# Fitting a nanobody to the active-site surface of thioredoxin

An exposed tryptophan and a stretch of open loop pose different chemical problems: the ring offers a broad, largely nonpolar surface, whereas the loop's backbone offers hydrogen bonds that depend on alignment. Both occur beside the redox-active cysteines of thioredoxin, the target of this 117-residue nanobody. Every structure and every change in binding described here came from computation rather than experiment.

Target sequence: MSDKIKHVTDASFEADVLQAQGPVLVDYWAEWCGPCKMIAPVLDDIAATYEGKLTVAKLNIDENQETPAKHGVRGIPTLMLFKNGNVEATKVGALSKSQLAAFLDAHL

Starting nanobody: QVQLVESGGGLVQAGDSLRLSCAASGRTELVITYGWFRQAPGKERERVASIEVASGRTDYADSVKGRFTISRDNAKRTLYLQMNTLKPEDTAVYYCAALDSNSELYWGQGTQVTVSS

A model of the two together, with the target as the first chain:
Amino acid sequence: MSDKIKHVTDASFEADVLQAQGPVLVDYWAEWCGPCKMIAPVLDDIAATYEGKLTVAKLNIDENQETPAKHGVRGIPTLMLFKNGNVEATKVGALSKSQLAAFLDAHL
Amino acid sequence: QVQLVESGGGLVQAGDSLRLSCAASGRTELVITYGWFRQAPGKERERVASIEVASGRTDYADSVKGRFTISRDNAKRTLYLQMNTLKPEDTAVYYCAALDSNSELYWGQGTQVTVSS
Repeated sequence: MSDKIKHVTDASFEADVLQAQGPVLVDYWAEWCGPCKMIAPVLDDIAATYEGKLTVAKLNIDENQETPAKHGVRGIPTLMLFKNGNVEATKVGALSKSQLAAFLDAHL
Repeated sequence: QVQLVESGGGLVQAGDSLRLSCAASGRTELVITYGWFRQAPGKERERVASIEVASGRTDYADSVKGRFTISRDNAKRTLYLQMNTLKPEDTAVYYCAALDSNSELYWGQGTQVTVSS
């Protein structure tokens, strides 16, 4: 995984996402999810392109089950944008780089 | 929508084998990956094994590798978990899971496996 991607857990979510000093895009993923792995390079590109404007984080739902439940995550991949500790927008499913950029630009 | 029903759980002795089944119904043509998970009392649910529908590629948790085998019978729309050389630490509720091409997750209700020493 890219060193620009923040890996968050149930234990770190409050500090790393909800109390973050800027917007955080959280990718809910799992190892057995092919589409999740297909968007990993897209997330690496987005983390680089939006450096300084956005933190990209990943939460593994097999290893962290509380946070997905609290936020109603019923499918993977799920991309959830947090601003000031609140859910700004959610997109379920794999996206191309241009689709993800459009999603982010509409909400940042 | 996909429905999953597990069966084949029970009480066995350490060293025994057991085969779990998961009957899939509904729009199973959309499923891209199936998995078996388990949850022991007081622990978080963990992935045991998974199988990709198109490729047949399988993957296993280290704790079960070499002892458990995931497989599918397409004609019967049934997922299996063959569990060999069972240990008391394999005691758990076992769940069948599916991920479809619309990114939806589906879970069965679970079947209890108890391995006594």

Residues were numbered sequentially along each chain, not by an antibody scheme. In the starting model, target W32 was surrounded by nanobody T33, F37, R47, A97, L99 and L105, while S103 and L105 of CDR3 paired with the backbone of target I76 and R74. Each variant was made from, and compared with, the best design so far, termed the incumbent. All mutations were in the nanobody.

## 1. L99D

L99, in CDR3, lay against target W32 and C33. Relative to the incumbent, L99D was predicted to reduce binding greatly. No reliable complex emerged, probably because a short, charged side chain was costly to shield from water and covered these nonpolar groups poorly.

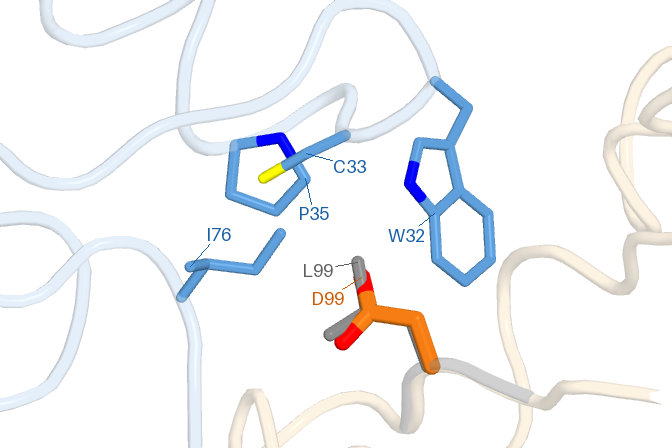
L99D superimposed on the earlier pose near target W32, C33, P35 and I76, with the old side chain gray, the new one orange and target residues blue. Dashes in these pictures mark polar contacts in a single prediction; the discussion ignores those that don't recur across predictions.

## 2. E52K

E52, in CDR2, had no persistent contact with the target. Next to the incumbent, the E52K variant was predicted to bind worse. The lysine also found no steady partner, so direct contacts did not explain the cost of this charge reversal.

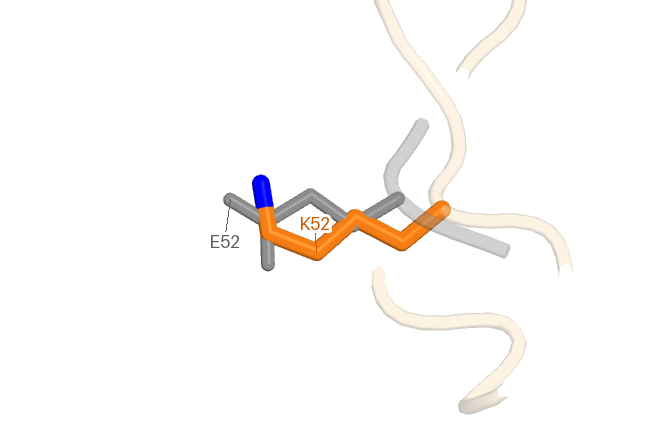
E52K, with no target residue close enough to be drawn.

## 3. R57Y and L99I

R57, in CDR2, lacked a steady target contact, whereas L99 met target W32 and C33. Carrying R57Y and L99I, the nanobody was expected to be a weaker binder than the incumbent. Y57 remained out of contact. I99 kept both partners and added target I76, but nanobody L105 lost its packing there, and nanobody E44 was no longer near the like-charged target D10. Isoleucine may have displaced its neighbour, although the two mutations could not be separated.

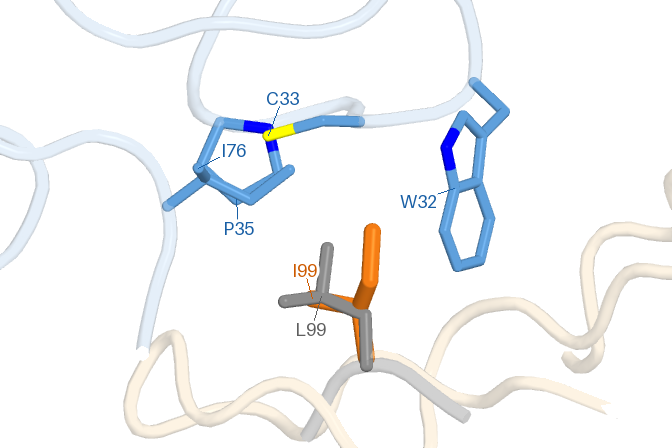
L99I beside target W32, C33, P35 and I76.

## 4. S50V and S103N

S50, in CDR2, grazed target W32, while S103 made a backbone pairing and a further hydrogen bond with the main chain of target I76. The predicted outcome for S50V with S103N was a loss. N103 kept those bonds and added packing against target I76 and G93. V50 reached W32, but nanobody A97 lost touch with it, suggesting a rearrangement around the ring. Neither mutation could be blamed individually.

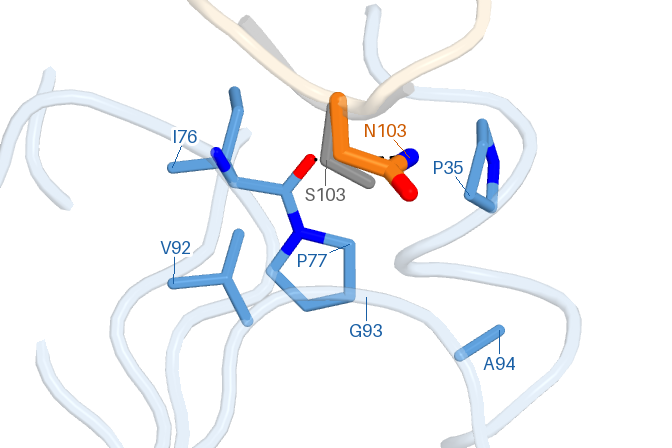
S103N near target I76, P77, V92, G93 and A94.

## 5. S103A

Here S103, hydrogen-bonded to the backbone of target I76, was changed alone. The model estimated that S103A left binding about the same. Alanine gave up the additional hydrogen bond but preserved the main-chain pairing, which implied that the serine hydroxyl contributed little.

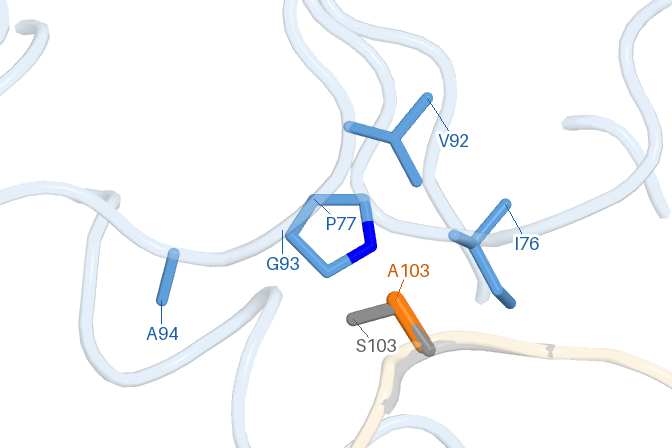
S103A near target I76, P77, V92, G93 and A94.

## 6. A97Q

A97, at the base of CDR3, presented its methyl group to target W32. A97Q was predicted to improve binding, and this variant became the incumbent. Q97 still rested on W32, while nanobody T33 largely withdrew from it. The longer, uncharged side chain may have covered the ring more fully, though it gained no new partner.

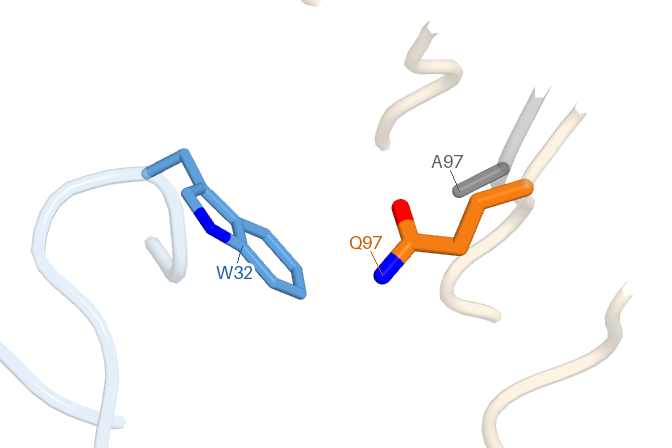
A97Q beside target W32.

## 7. E104R

E104, in CDR3, only brushed target R74 and G75. The E104R variant was predicted to bind about as well as the incumbent and was not retained. Arginine made the same marginal contacts, so the charge here probably remained too exposed to water to matter much.

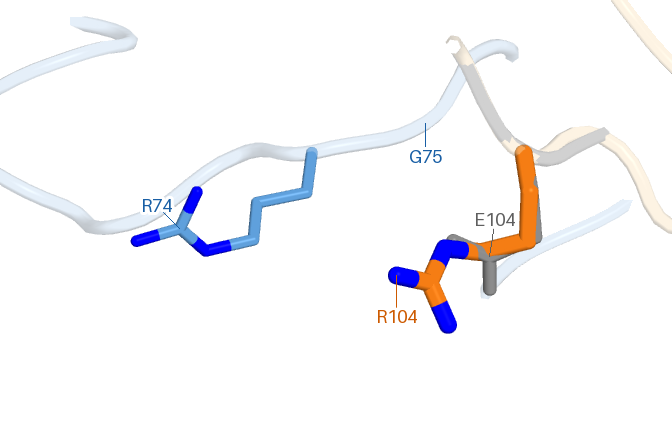
E104R near target R74 and G75.

## 8. L99Y and L105S

L99 touched target W32 and C33, while L105 lay against target W32, R74, G75 and I76 and paired with the R74 backbone. With L99Y and L105S, the nanobody was expected to be a far weaker binder. Its position on the target became uncertain. A bulky ring at 99, the loss of nonpolar surface at 105, or both could have been responsible.

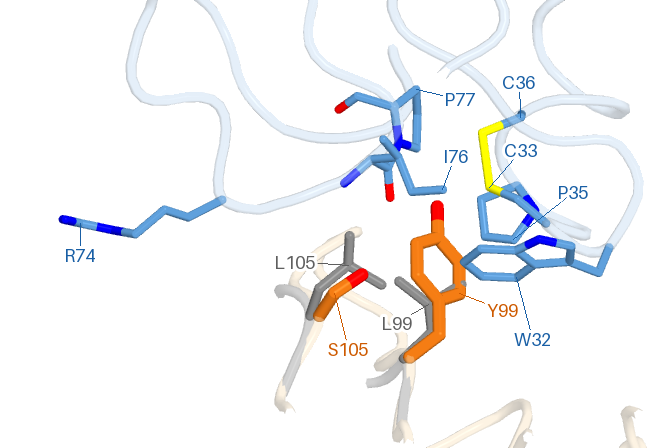
L99Y and L105S superimposed on the earlier pose near target W32, C33, P35, R74 and I76.

## 9. S50L and Q97Y

S50 lay at the fringe of target W32, and Q97 sat against it. The computed outcome for S50L with Q97Y was a large loss, and no dependable binding mode was found. Enlarging both side chains plausibly crowded the space needed by the tryptophan, although either alone might have sufficed.

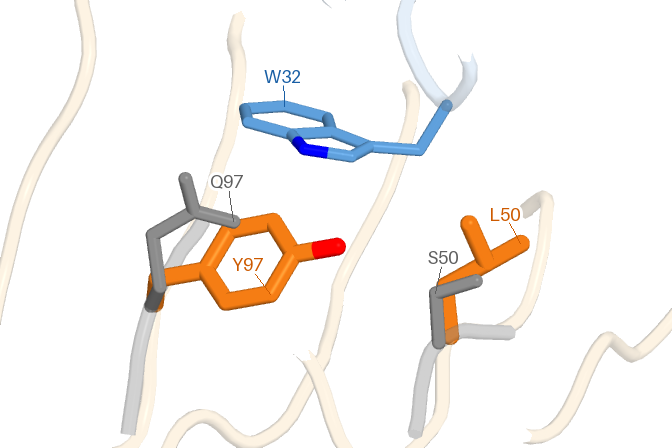
S50L and Q97Y around target W32.

## 10. S103A

S103, still bonded to the main chain of target I76, was again replaced by alanine, now alongside Q97. The model estimated essentially no change in binding, and serine was kept. A103 preserved the backbone pairing and also nestled against I76, supporting the view that the hydroxyl was dispensable.

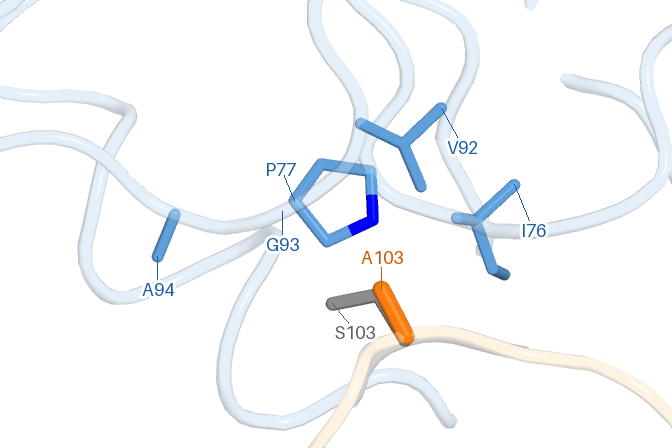
S103A beside target I76, P77, V92, G93 and A94.

## 11. L99I

L99, in contact with target W32 and C33, was next changed to isoleucine with no accompanying mutation. L99I was predicted to reduce binding sharply, and the complex could no longer be modelled with confidence. Isoleucine matches leucine in size but branches nearer the backbone. Since every variant that replaced L99 had fared worse, the position appeared to require leucine's shape as well as its hydrophobicity.

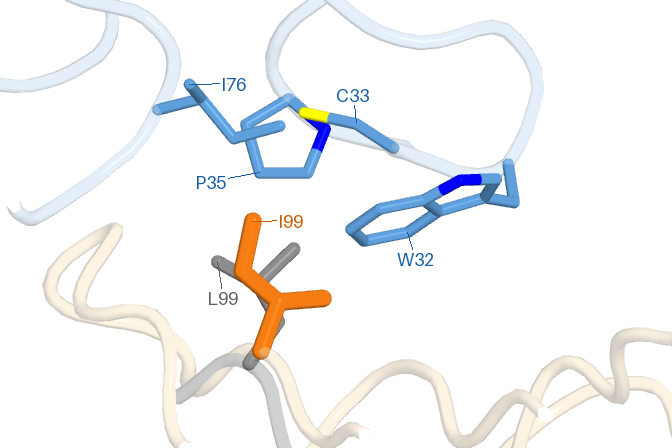
L99I near target W32, C33, P35 and I76.

## 12. T33Y

T33, in CDR1, made only glancing contact with target W32 in the incumbent. The T33Y variant was predicted to bind far worse. Yet Y33 lay against target W32 and G34 and formed a hydrogen bond to the G34 backbone. These contacts did not explain the loss, although accommodating the large ring may have strained the surrounding fit.

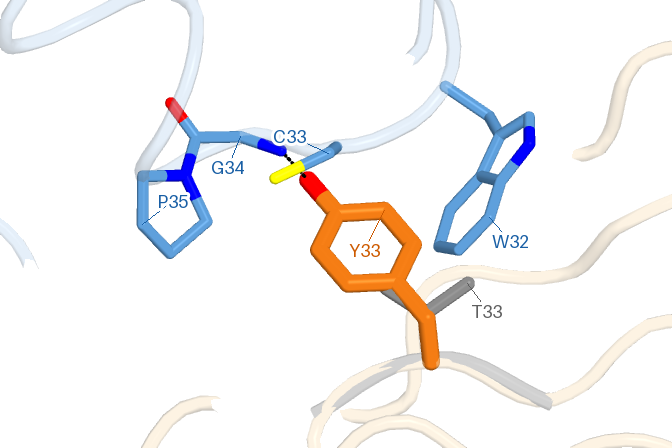
T33Y beside target W32, C33, G34 and P35.

## 13. E104R and L105I

E104 skimmed target R74 and G75, while L105 bridged target W32 and the R74–I76 loop. Carrying E104R and L105I, the nanobody was expected to be a stronger binder, and both mutations passed into the new incumbent. R104 remained peripheral. I105 kept the backbone bond to R74 and the packing against W32, G75 and I76, though not against R74, and nanobody E44 gained contact with target Q65.

Because E104R alone had been neutral, L105I was the likelier source of the gain, but a joint effect could not be excluded. Isoleucine's preference for an extended backbone may have suited the pairing with this loop.

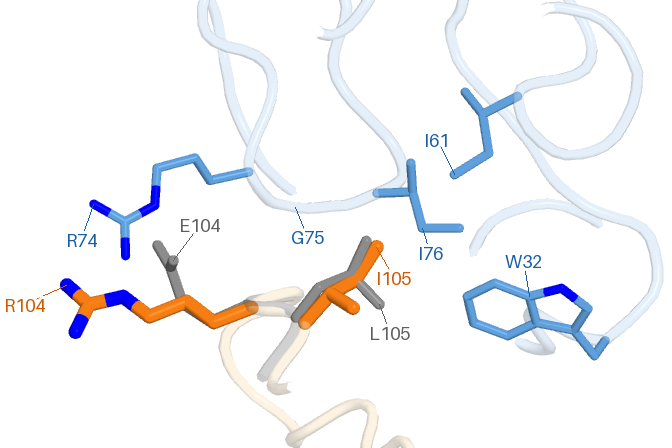
L105I and E104R near target W32, I61, R74, G75 and I76.

## 14. N102D and I105D

N102, in CDR3, lightly touched target V92, while I105 joined target W32 to the neighbouring loop. The predicted outcome for N102D with I105D was a large loss, with no well-defined complex. A carboxylate among the nonpolar partners of position 105 was the more obvious suspect, but the contribution of N102D was unresolved.

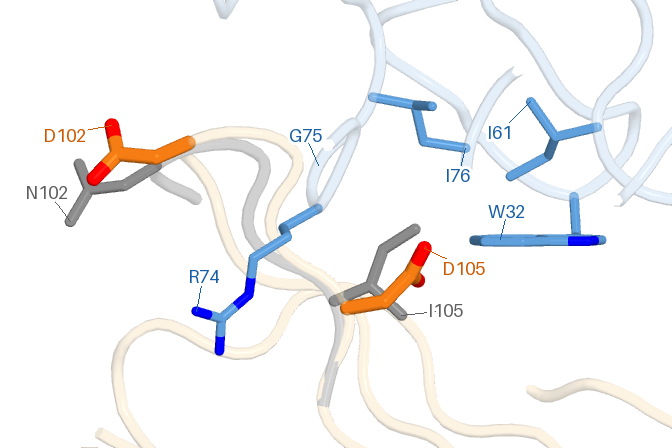
I105D and N102D superimposed on the earlier pose near target W32, I61, R74, G75 and I76.

## 15. I105S

I105, lying against target W32, G75 and I76, was then mutated alone. The model estimated that I105S greatly diminished binding, and it gave no trustworthy placement. Serine carries no charge and retains the backbone groups needed to pair with target R74, so the missing nonpolar bulk was the likely cause, as it may have been in variants 8 and 14.

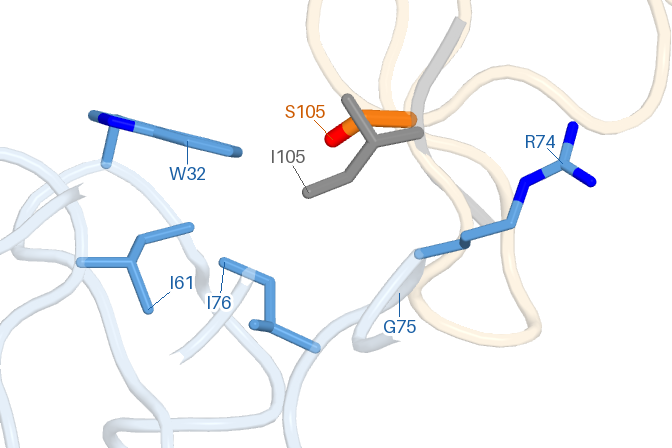
I105S superimposed on the earlier pose near target W32, I61, R74, G75 and I76.

## 16. S50N

S50 still had only marginal contact with target W32. S50N was predicted to improve binding and entered the incumbent. N50 settled against the ring, while nanobody R47 lost its contact with W32 and E44 its contact with target Q65. A compact, planar amide may have fitted where the branched valine and leucine did not, although those had been tested only alongside other mutations.

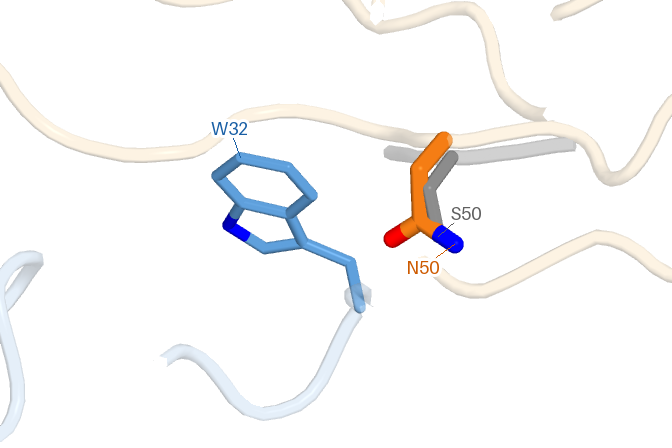
S50N beside target W32.

## 17. I32V

Nanobody I32, in CDR1, rested on target P35. Next to the incumbent, the I32V variant was predicted to bind worse. Valine, one carbon smaller, made no steady target contact, which suggested that reaching the proline mattered. The return of the contacts from nanobody R47 to target W32 and from E44 to target Q65 did not compensate.

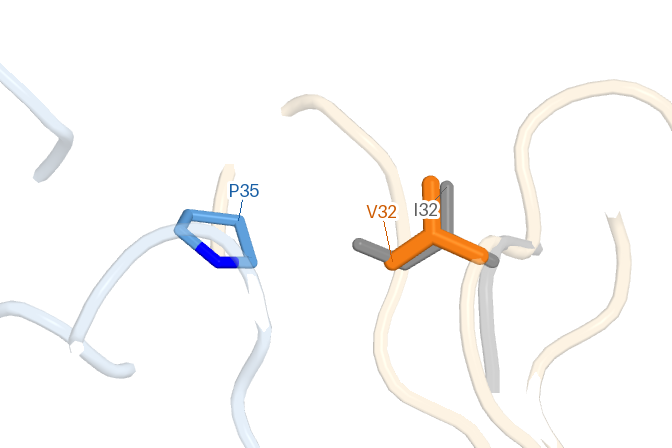
I32V near target P35.

## The resulting design and the demands of the site

The best design was variant 16, which carried S50N, A97Q, E104R and L105I. It was predicted to bind far better than the starting nanobody, with a confidently modelled interface.

Final nanobody: QVQLVESGGGLVQAGDSLRLSCAASGRTELVITYGWFRQAPGKERERVANIEVASGRTDYADSVKGRFTISRDNAKRTLYLQMNTLKPEDTAVYYCQALDSNSRIYWGQGTQVTVSS

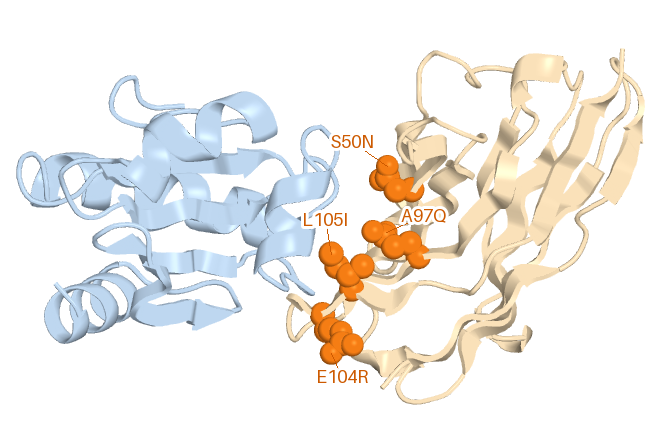
The final complex, with the target pale blue, the nanobody pale orange and side chains that differ from the start shown as orange spheres.

The predictions favored a close enclosure of target W32 by nanobody F37, N50, Q97, L99 and I105. Within it, they preferred leucine specifically at 99, a branched nonpolar residue at 105, and neutral amides at 50 and 97. Nearby, isoleucine at nanobody position 32 supplied the reach needed for target P35.

The better designs also kept the backbone pairing of positions 103 and 105 with target I76 and R74. Serine or alanine served at 103, and either charge was tolerated at 104, although R104 ended near the like-charged target R74. Framework R45 retained a backbone hydrogen bond to target Q65, but its value was not tested.

The predictions argued against aspartate or isoleucine at 99, small polar residues at 105, tyrosine at 33, lysine at 52, and enlarging 50 and 97 together to leucine and tyrosine. Around the tryptophan, they favored side chains of the fitting shape over simply adding bulk or contacts.